# Nanobody design against an SCP2 domain-containing protein

The target is an SCP2 domain-containing protein from Mycolicibacterium.

Target sequence, possibly a single domain: MFNSPAEVETTQAEFLKELLREEAVAAKIRDANVSFVLSYSDPTCSIHVDCVPSPAVVSFSSGEQSGDVELKMSAENGHLMWLGELNMMGAMARRKIKVKGNAAKMMGLLPMMSMATPRYREFCQQRGMAV

Starting nanobody, numbered sequentially like the target: QVQLVESGGGSVQAGGSLRLSCAASGTDLSRHIVGWFRQAPGKEREGVAALLKPGGITYYADSVKGRFTVSLDNAKNTVYLQMNSLKPEDTALYYCAAFRSDDGTKSFGEDDFYWGQGTQVTVSA

The structures and binding effects described here, however plausible, were computed and not measured.

## Mutant 1

Three nanobody residues were changed: Arg31 to Lys, Gly55 to Arg and Lys106 to Ser. Only Lys106 had a steady contact, a backbone hydrogen bond with target Gly101.

The predicted effect was positive, and all three changes entered the running best. Ser106 kept the bond, which needs no lysine side chain. Arg55 grazed target Ala104, and binder Ile57 gained packing on target Met107 as neighboring contacts rearranged. No single change could be credited.

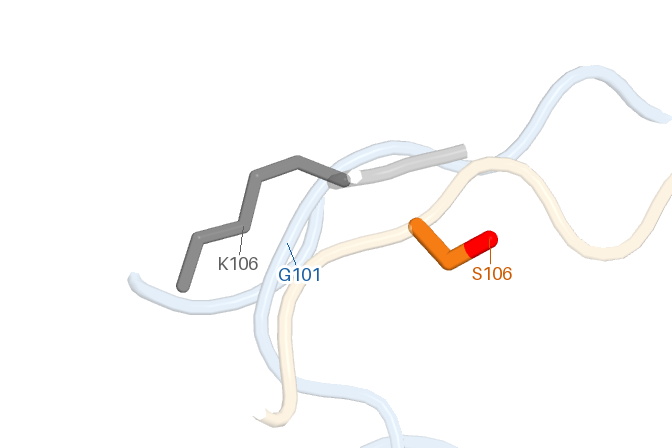
Lys106 to Ser beside target Gly101, with the old side chain gray, the new one orange and the target blue. These views use one predicted model apiece and draw its polar contacts as dashes; only those that persist from model to model count as bonds in the text.

## Mutant 2

The changes were Gly109 to Trp and Asp112 to Leu. The glycine had brushed target Met92, Ala93 and Arg95, and the aspartate had formed a salt bridge with that arginine.

By the model, this mutant was far less likely to bind. The nanobody shifted, and Trp109 packed on target Val99, Ala103 and Met106, apparently displacing binder Phe108. Leucine could not replace the salt bridge.

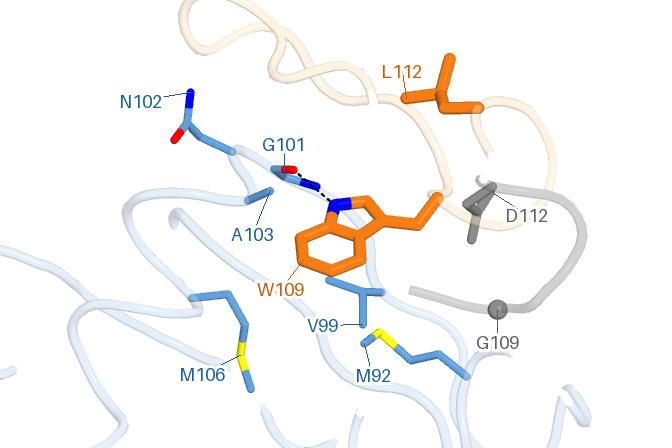
Gly109 to Trp and Asp112 to Leu, with target Met92, Val99, Ala103 and Met106.

## Mutant 3

This mutant combined Leu52 to Val, Arg55 to Lys, Gly104 to Ser and Phe108 to Tyr. On the target, Leu52 had packed on Ala104, Arg55 and Gly104 had made glancing contacts, and Phe108 had lain against Met92, Val99, Ala103 and Met106.

The predicted effect was strongly negative. Of those last four partners, Tyr108 kept only Val99, suggesting that its hydroxyl suited this hydrophobic pocket poorly.

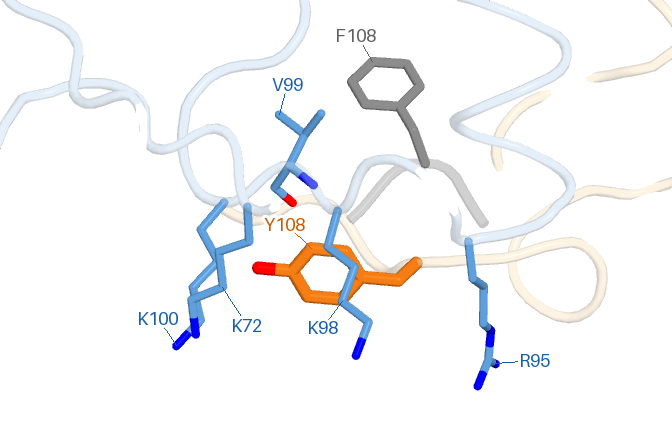
Phe108 to Tyr, with target Arg95, Lys98, Val99 and Lys100.

## Mutant 4

Here the changes were Ala50 to Leu, Leu51 to Phe, Thr105 to Ser and Phe108 to Ile. Ala50 had packed on target Met89 and Phe108 in the pocket, while Leu51 had skimmed target Met107 and Thr105 had no steady partner.

Binding became far less likely in the model, which found no reliable placement. Crowding at position 50 or loss of the ring at 108 may have contributed.

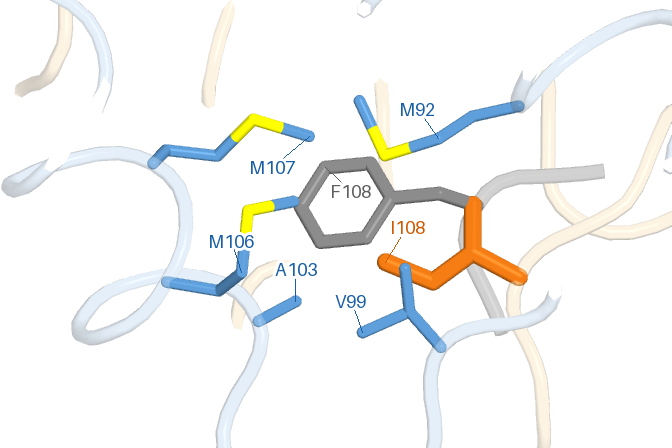
Phe108 to Ile, with target Met92, Val99, Ala103, Met106 and Met107.

## Mutant 5

The next set was Ile33 to Pro, Arg55 to Leu, Ile57 to Ala and Glu110 to Asp. Both isoleucines had packed on target Met107, Arg55 had grazed target Ala104, and Glu110 had packed on and hydrogen-bonded to target Ala93.

The predicted effect was sharply negative, and the pose was uncertain. Removing both isoleucines plausibly stripped hydrophobic cover from the methionine.

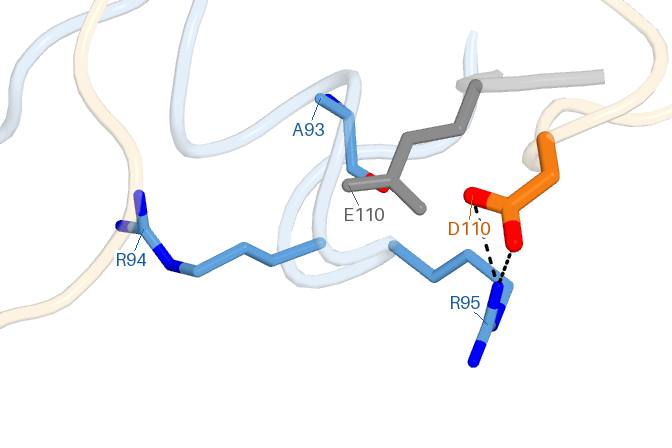
Glu110 to Asp, with target Ala93, Arg94 and Arg95.

## Mutant 6

Four packing residues were changed: Leu52 to Val, Tyr59 to Phe, Phe99 to Ile and Phe108 to His. Their target partners had been, respectively, Ala104, Met89 with Leu110, Ala103, and the pocket.

The model judged binding much less likely and gave no dependable complex. Histidine, smaller and more polar than phenylalanine, was one possible cause.

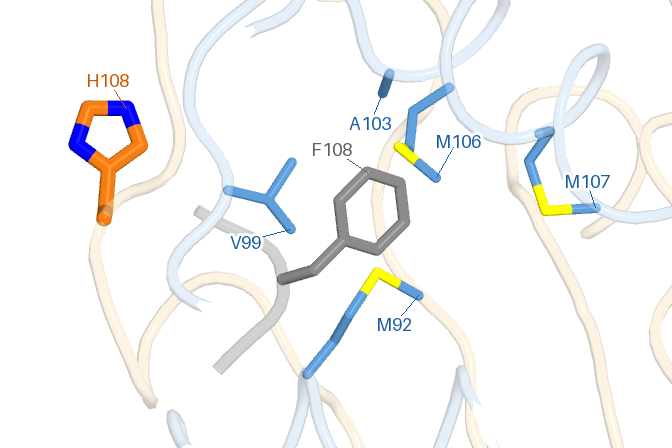
Phe108 to His, with target Met92, Val99, Ala103, Met106 and Met107.

## Mutant 7

Three changes fell in CDR3, the third binding loop: Phe99 to Leu, Asp103 to Pro and Gly104 to Asp. Phe99 had packed on target Ala103, Asp103 had no steady contact, and Gly104 had brushed target Gly101.

The predicted effect was about neutral, so the running best stood. Pro103 made backbone hydrogen bonds with target Ala103 and Ala104, and Asp104 made one with target Asn102. Reduced packing at position 99 and a lost bond from binder Ser107 to target Arg95 may have offset these gains.

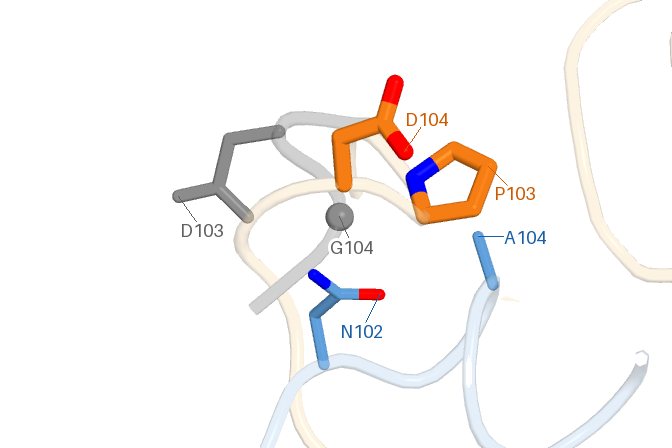
Asp103 to Pro and Gly104 to Asp, with target Asn102 and Ala104.

## Mutant 8

This mutant carried Arg55 to Trp, Gly104 to Arg, Ser107 to Glu and Asp112 to Trp. The first two positions had touched the target lightly, while Ser107 and Asp112 had both bonded to target Arg95.

The predicted effect was heavily negative, with no trustworthy pose. As in mutant 2, the Asp112 salt bridge was removed, though the added bulk could also have mattered.

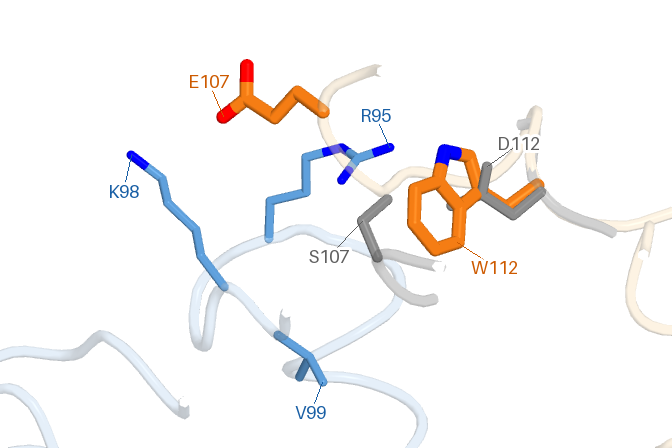
Asp112 to Trp and Ser107 to Glu, with target Arg95, Lys98 and Val99.

## Mutant 9

The changes were His32 to Arg and Gly104 to Asp. The histidine had no steady partner, and the glycine had only skimmed target Gly101.

By the model, this mutant was more likely to bind, and it became the running best. Arg32 made no lasting contact, and Asp104 merely brushed target Gly101, Asn102 and Ala103. The contacts did not explain the gain.

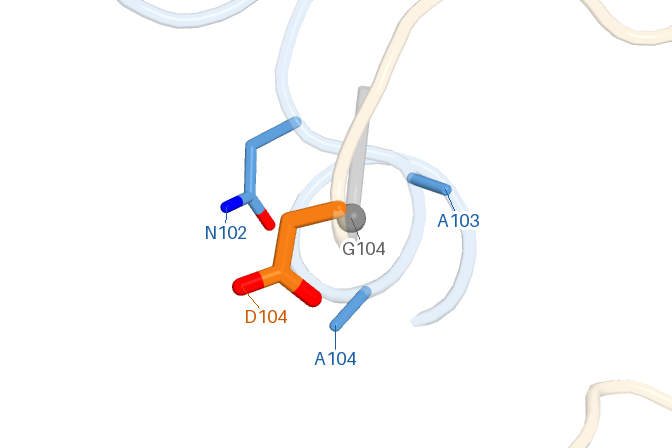
Gly104 to Asp, with target Asn102, Ala103 and Ala104.

## Mutant 10

Next came Ala50 to Asn, Tyr59 to Glu, Phe99 to Asp and Asp104 to Pro. Ala50 and Tyr59 had both packed on target Met89, Phe99 had rested on target Ala103, and Asp104 had made only light contacts.

Binding was far less likely in the model. The nanobody moved, and Glu59 hydrogen-bonded to target Asn87 and Met88, while binder Glu46 and Gly47 lost their hold on that asparagine. Polar groups probably made poor substitutes on this hydrophobic surface.

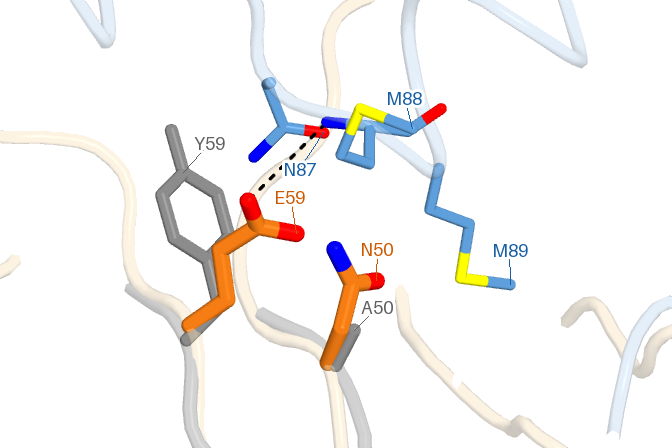
Tyr59 to Glu and Ala50 to Asn, with target Asn87, Met88 and Met89.

## Mutant 11

This mutant joined Phe99 to Leu, Asp103 to Pro, Asp104 to Gly and Phe113 to Tyr. Of the old residues, Phe99 had packed on target Ala103, Asp104 had grazed the target, and the others had no steady contact.

The predicted effect was positive, and all four changes passed into the running best. Pro103 made backbone hydrogen bonds with target Ala103 and Ala104, and the restored Gly104 made one with target Asn102. Leu99 and Tyr113 had no steady partners. Proline may have stiffened the loop in a useful shape, although mutant 7 showed that it did not guarantee a gain.

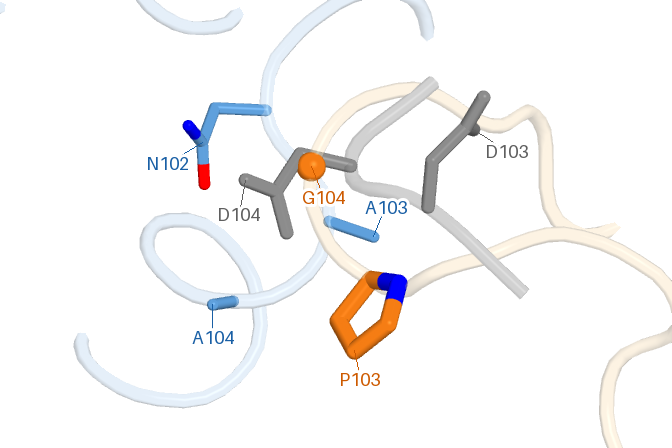
Asp104 to Gly and Asp103 to Pro, with target Asn102, Ala103 and Ala104.

## Mutant 12

The changes were Ile33 to Arg, Leu52 to Glu, Tyr59 to Phe and Ser107 to Tyr. The first three had packed on target helices, at Ala103, Ala104, Met107, Met89 and Leu110, while Ser107 had brushed target Val99.

The model rated this mutant far less likely to bind and could not place it reliably. Two new charges against a nonpolar surface were a likely burden.

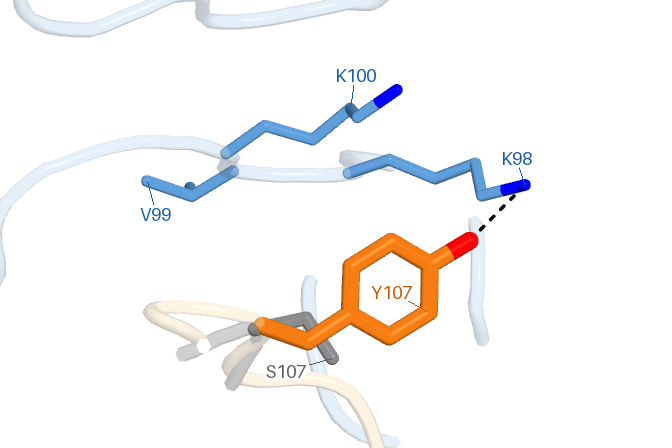
Ser107 to Tyr, with target Lys98, Val99 and Lys100.

## Mutant 13

This set comprised Tyr59 to Arg, Gly104 to Phe, Ser107 to Glu and Glu110 to Asp. On the target, Tyr59 had covered Met89 and Leu110, Gly104 had bonded to Asn102, Ser107 had grazed Val99, and Glu110 had held Ala93.

A large negative effect was predicted, and no convincing pose emerged. A charge at 59 or a bulky ring at 104 could have disrupted the fit.

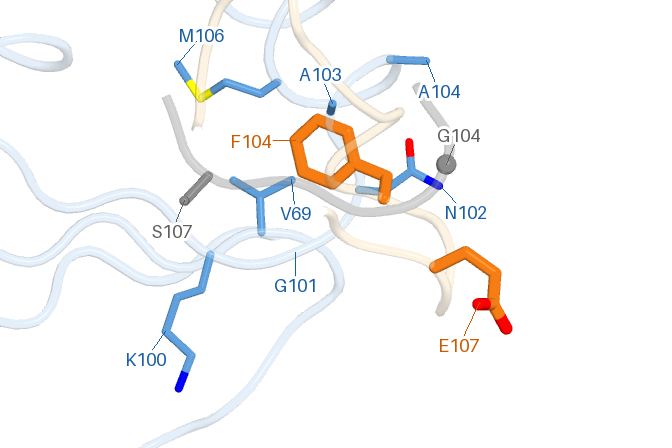
Gly104 to Phe and Ser107 to Glu, with target Lys100, Gly101, Asn102 and Ala103.

## Mutant 14

The changes were Leu52 to Phe, Tyr59 to Asn, Ser106 to Gly and Phe108 to Tyr. Their old target partners were, respectively, Ala104, Met89 with Leu110, the Gly101 backbone, and the pocket with Ala93.

The predicted effect was strongly negative. Tyr108 hydrogen-bonded to the backbone of target Gly101 and Ala103, but binder positions 104 and 106 lost their backbone bonds, and Asn59 did not reach target Met89. The hydroxyl may have competed with the loop for the target backbone.

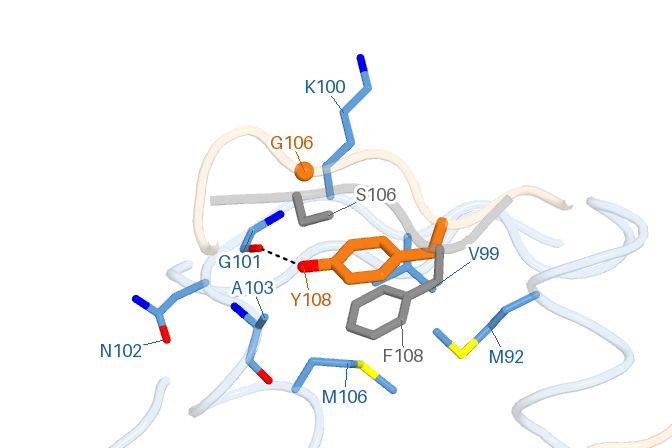
Phe108 to Tyr and Ser106 to Gly, with target Met92, Val99, Gly101 and Ala103.

## Mutant 15

This mutant carried Arg32 to Asn, Ile57 to Leu and Pro103 to Asp. Arg32 had no steady partner, Ile57 had packed on target Met107, and Pro103 had bonded to target Ala103 and Ala104.

By the model, binding was less likely. None of the new residues made a steady contact, consistent with useful roles for the isoleucine and proline, though neither was tested alone.

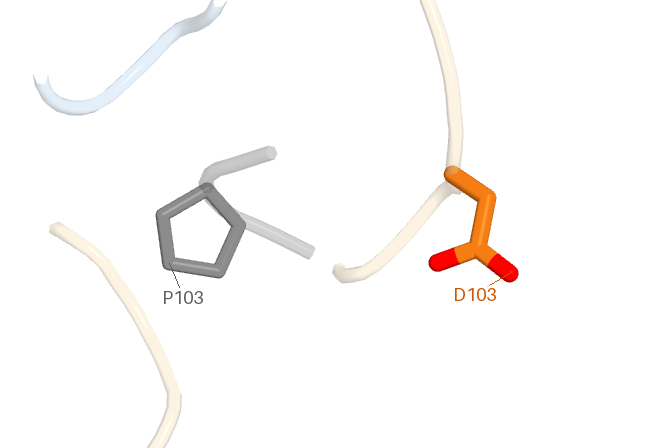
Pro103 to Asp, with no target residue near enough to be drawn.

## Mutant 16

Here the changes were Leu52 to Tyr, Gly104 to Ser and Phe108 to Gly. Leu52 had packed on target Ala104, Gly104 had bonded to target Asn102, and Phe108 had filled the pocket.

Binding became much less likely in the model. Tyr52 also reached target Met107, but Gly108 only skimmed target Met92 and Ala93, and backbone bonds were lost at binder positions 103, 104 and 106. The missing ring had probably anchored the loop.

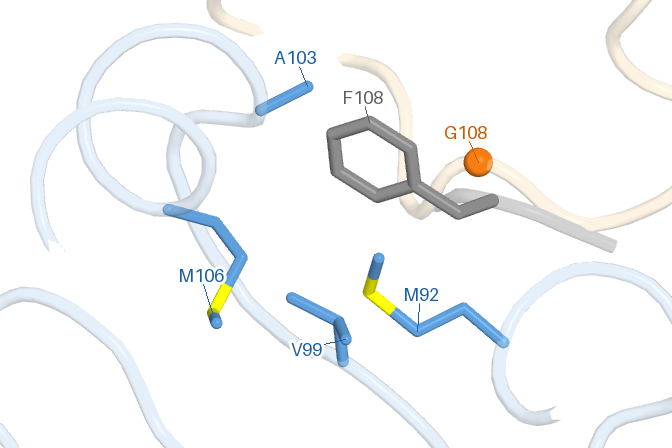
Phe108 to Gly, with target Met92, Val99, Ala103 and Met106.

## Mutant 17

The changes were Tyr59 to Thr, Phe108 to Tyr and Gly109 to His. Tyr59 had covered target Met89 and Leu110, Phe108 had occupied the pocket, and Gly109 had brushed target Met92, Ala93 and Arg95.

The predicted effect was markedly negative. Tyr108 kept the pocket contacts, and His109 packed on target Arg95. However, Thr59 missed target Met89 and the backbone bonds at binder positions 104 and 106 vanished, losses that probably outweighed the new contacts.

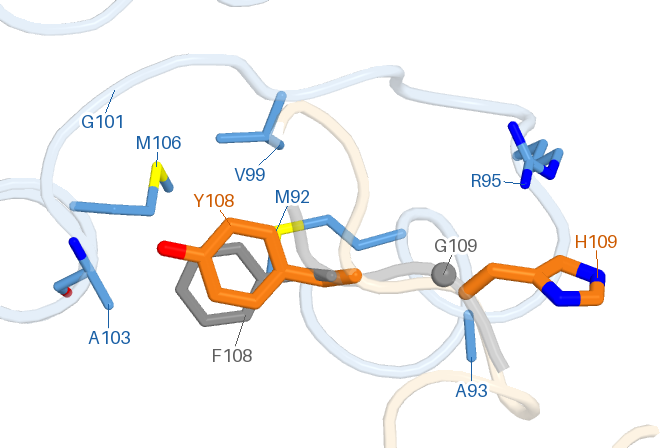
Phe108 to Tyr and Gly109 to His, with target Met92, Arg95, Val99 and Ala103.

## Mutant 18

This mutant combined Ser106 to Ala, Phe108 to Ile and Glu110 to Tyr. Ser106 had bonded to target Gly101, Phe108 had filled the pocket, and Glu110 had held target Ala93.

The model found it less likely to bind. Ala106 and Tyr110 preserved their backbone bonds, but within the pocket Ile108 reached only target Met92 and Val99. Isoleucine was probably too short to span it.

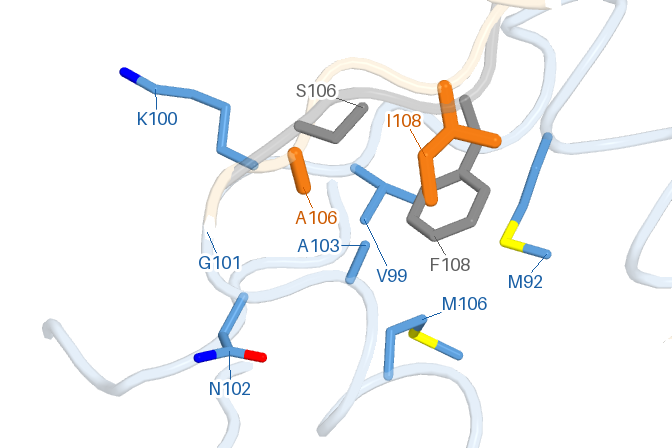
Phe108 to Ile and Ser106 to Ala, with target Met92, Val99, Gly101 and Met106.

## The final design and what the target favors

Mutant 11 was the best overall. By the model, it was far more likely to bind than the starting nanobody, and its interface was confidently predicted. It carried Arg31 to Lys, His32 to Arg, Gly55 to Arg, Phe99 to Leu, Asp103 to Pro, Lys106 to Ser and Phe113 to Tyr.

Final sequence: QVQLVESGGGSVQAGGSLRLSCAASGTDLSKRIVGWFRQAPGKEREGVAALLKPRGITYYADSVKGRFTVSLDNAKNTVYLQMNSLKPEDTALYYCAALRSDPGTSSFGEDDYYWGQGTQVTVSA

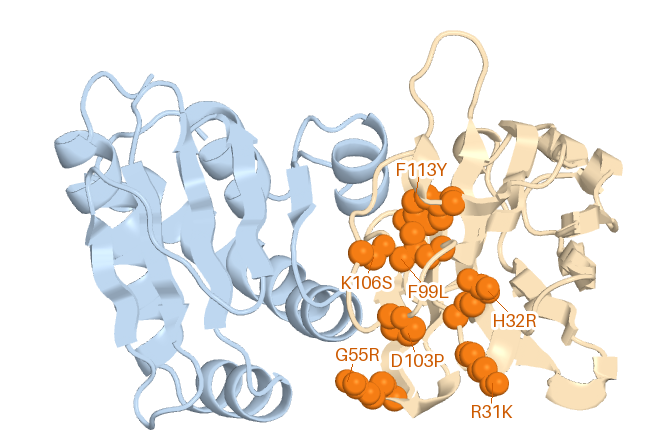
The final complex, with the target pale blue, the binder pale orange and side chains differing from the start as orange spheres.

Because the changes came in groups, preferences at single positions are inferences. The predictions favor phenylalanine at binder position 108, against target Met92, Val99, Ala103 and Met106. They also favor nonpolar packing from binder Ile33, Phe37, Ala50, Leu52, Ile57 and Tyr59 across target Met89, Ala103, Ala104, Met107 and Leu110.

Around this core, the preferred CDR3 has Pro103, Gly104 and Ser106 making backbone bonds along target residues 101 to 104, a glycine at 109, and Glu110 bonded to target Ala93. Acidic binder residues meet the target's arginines, Glu44 at Arg94 and Asp112 at Arg95. The predictions argue against putting charges on the hydrophobic face, shrinking Phe108 or making it more polar, replacing Tyr59, and giving up the Asp112 salt bridge.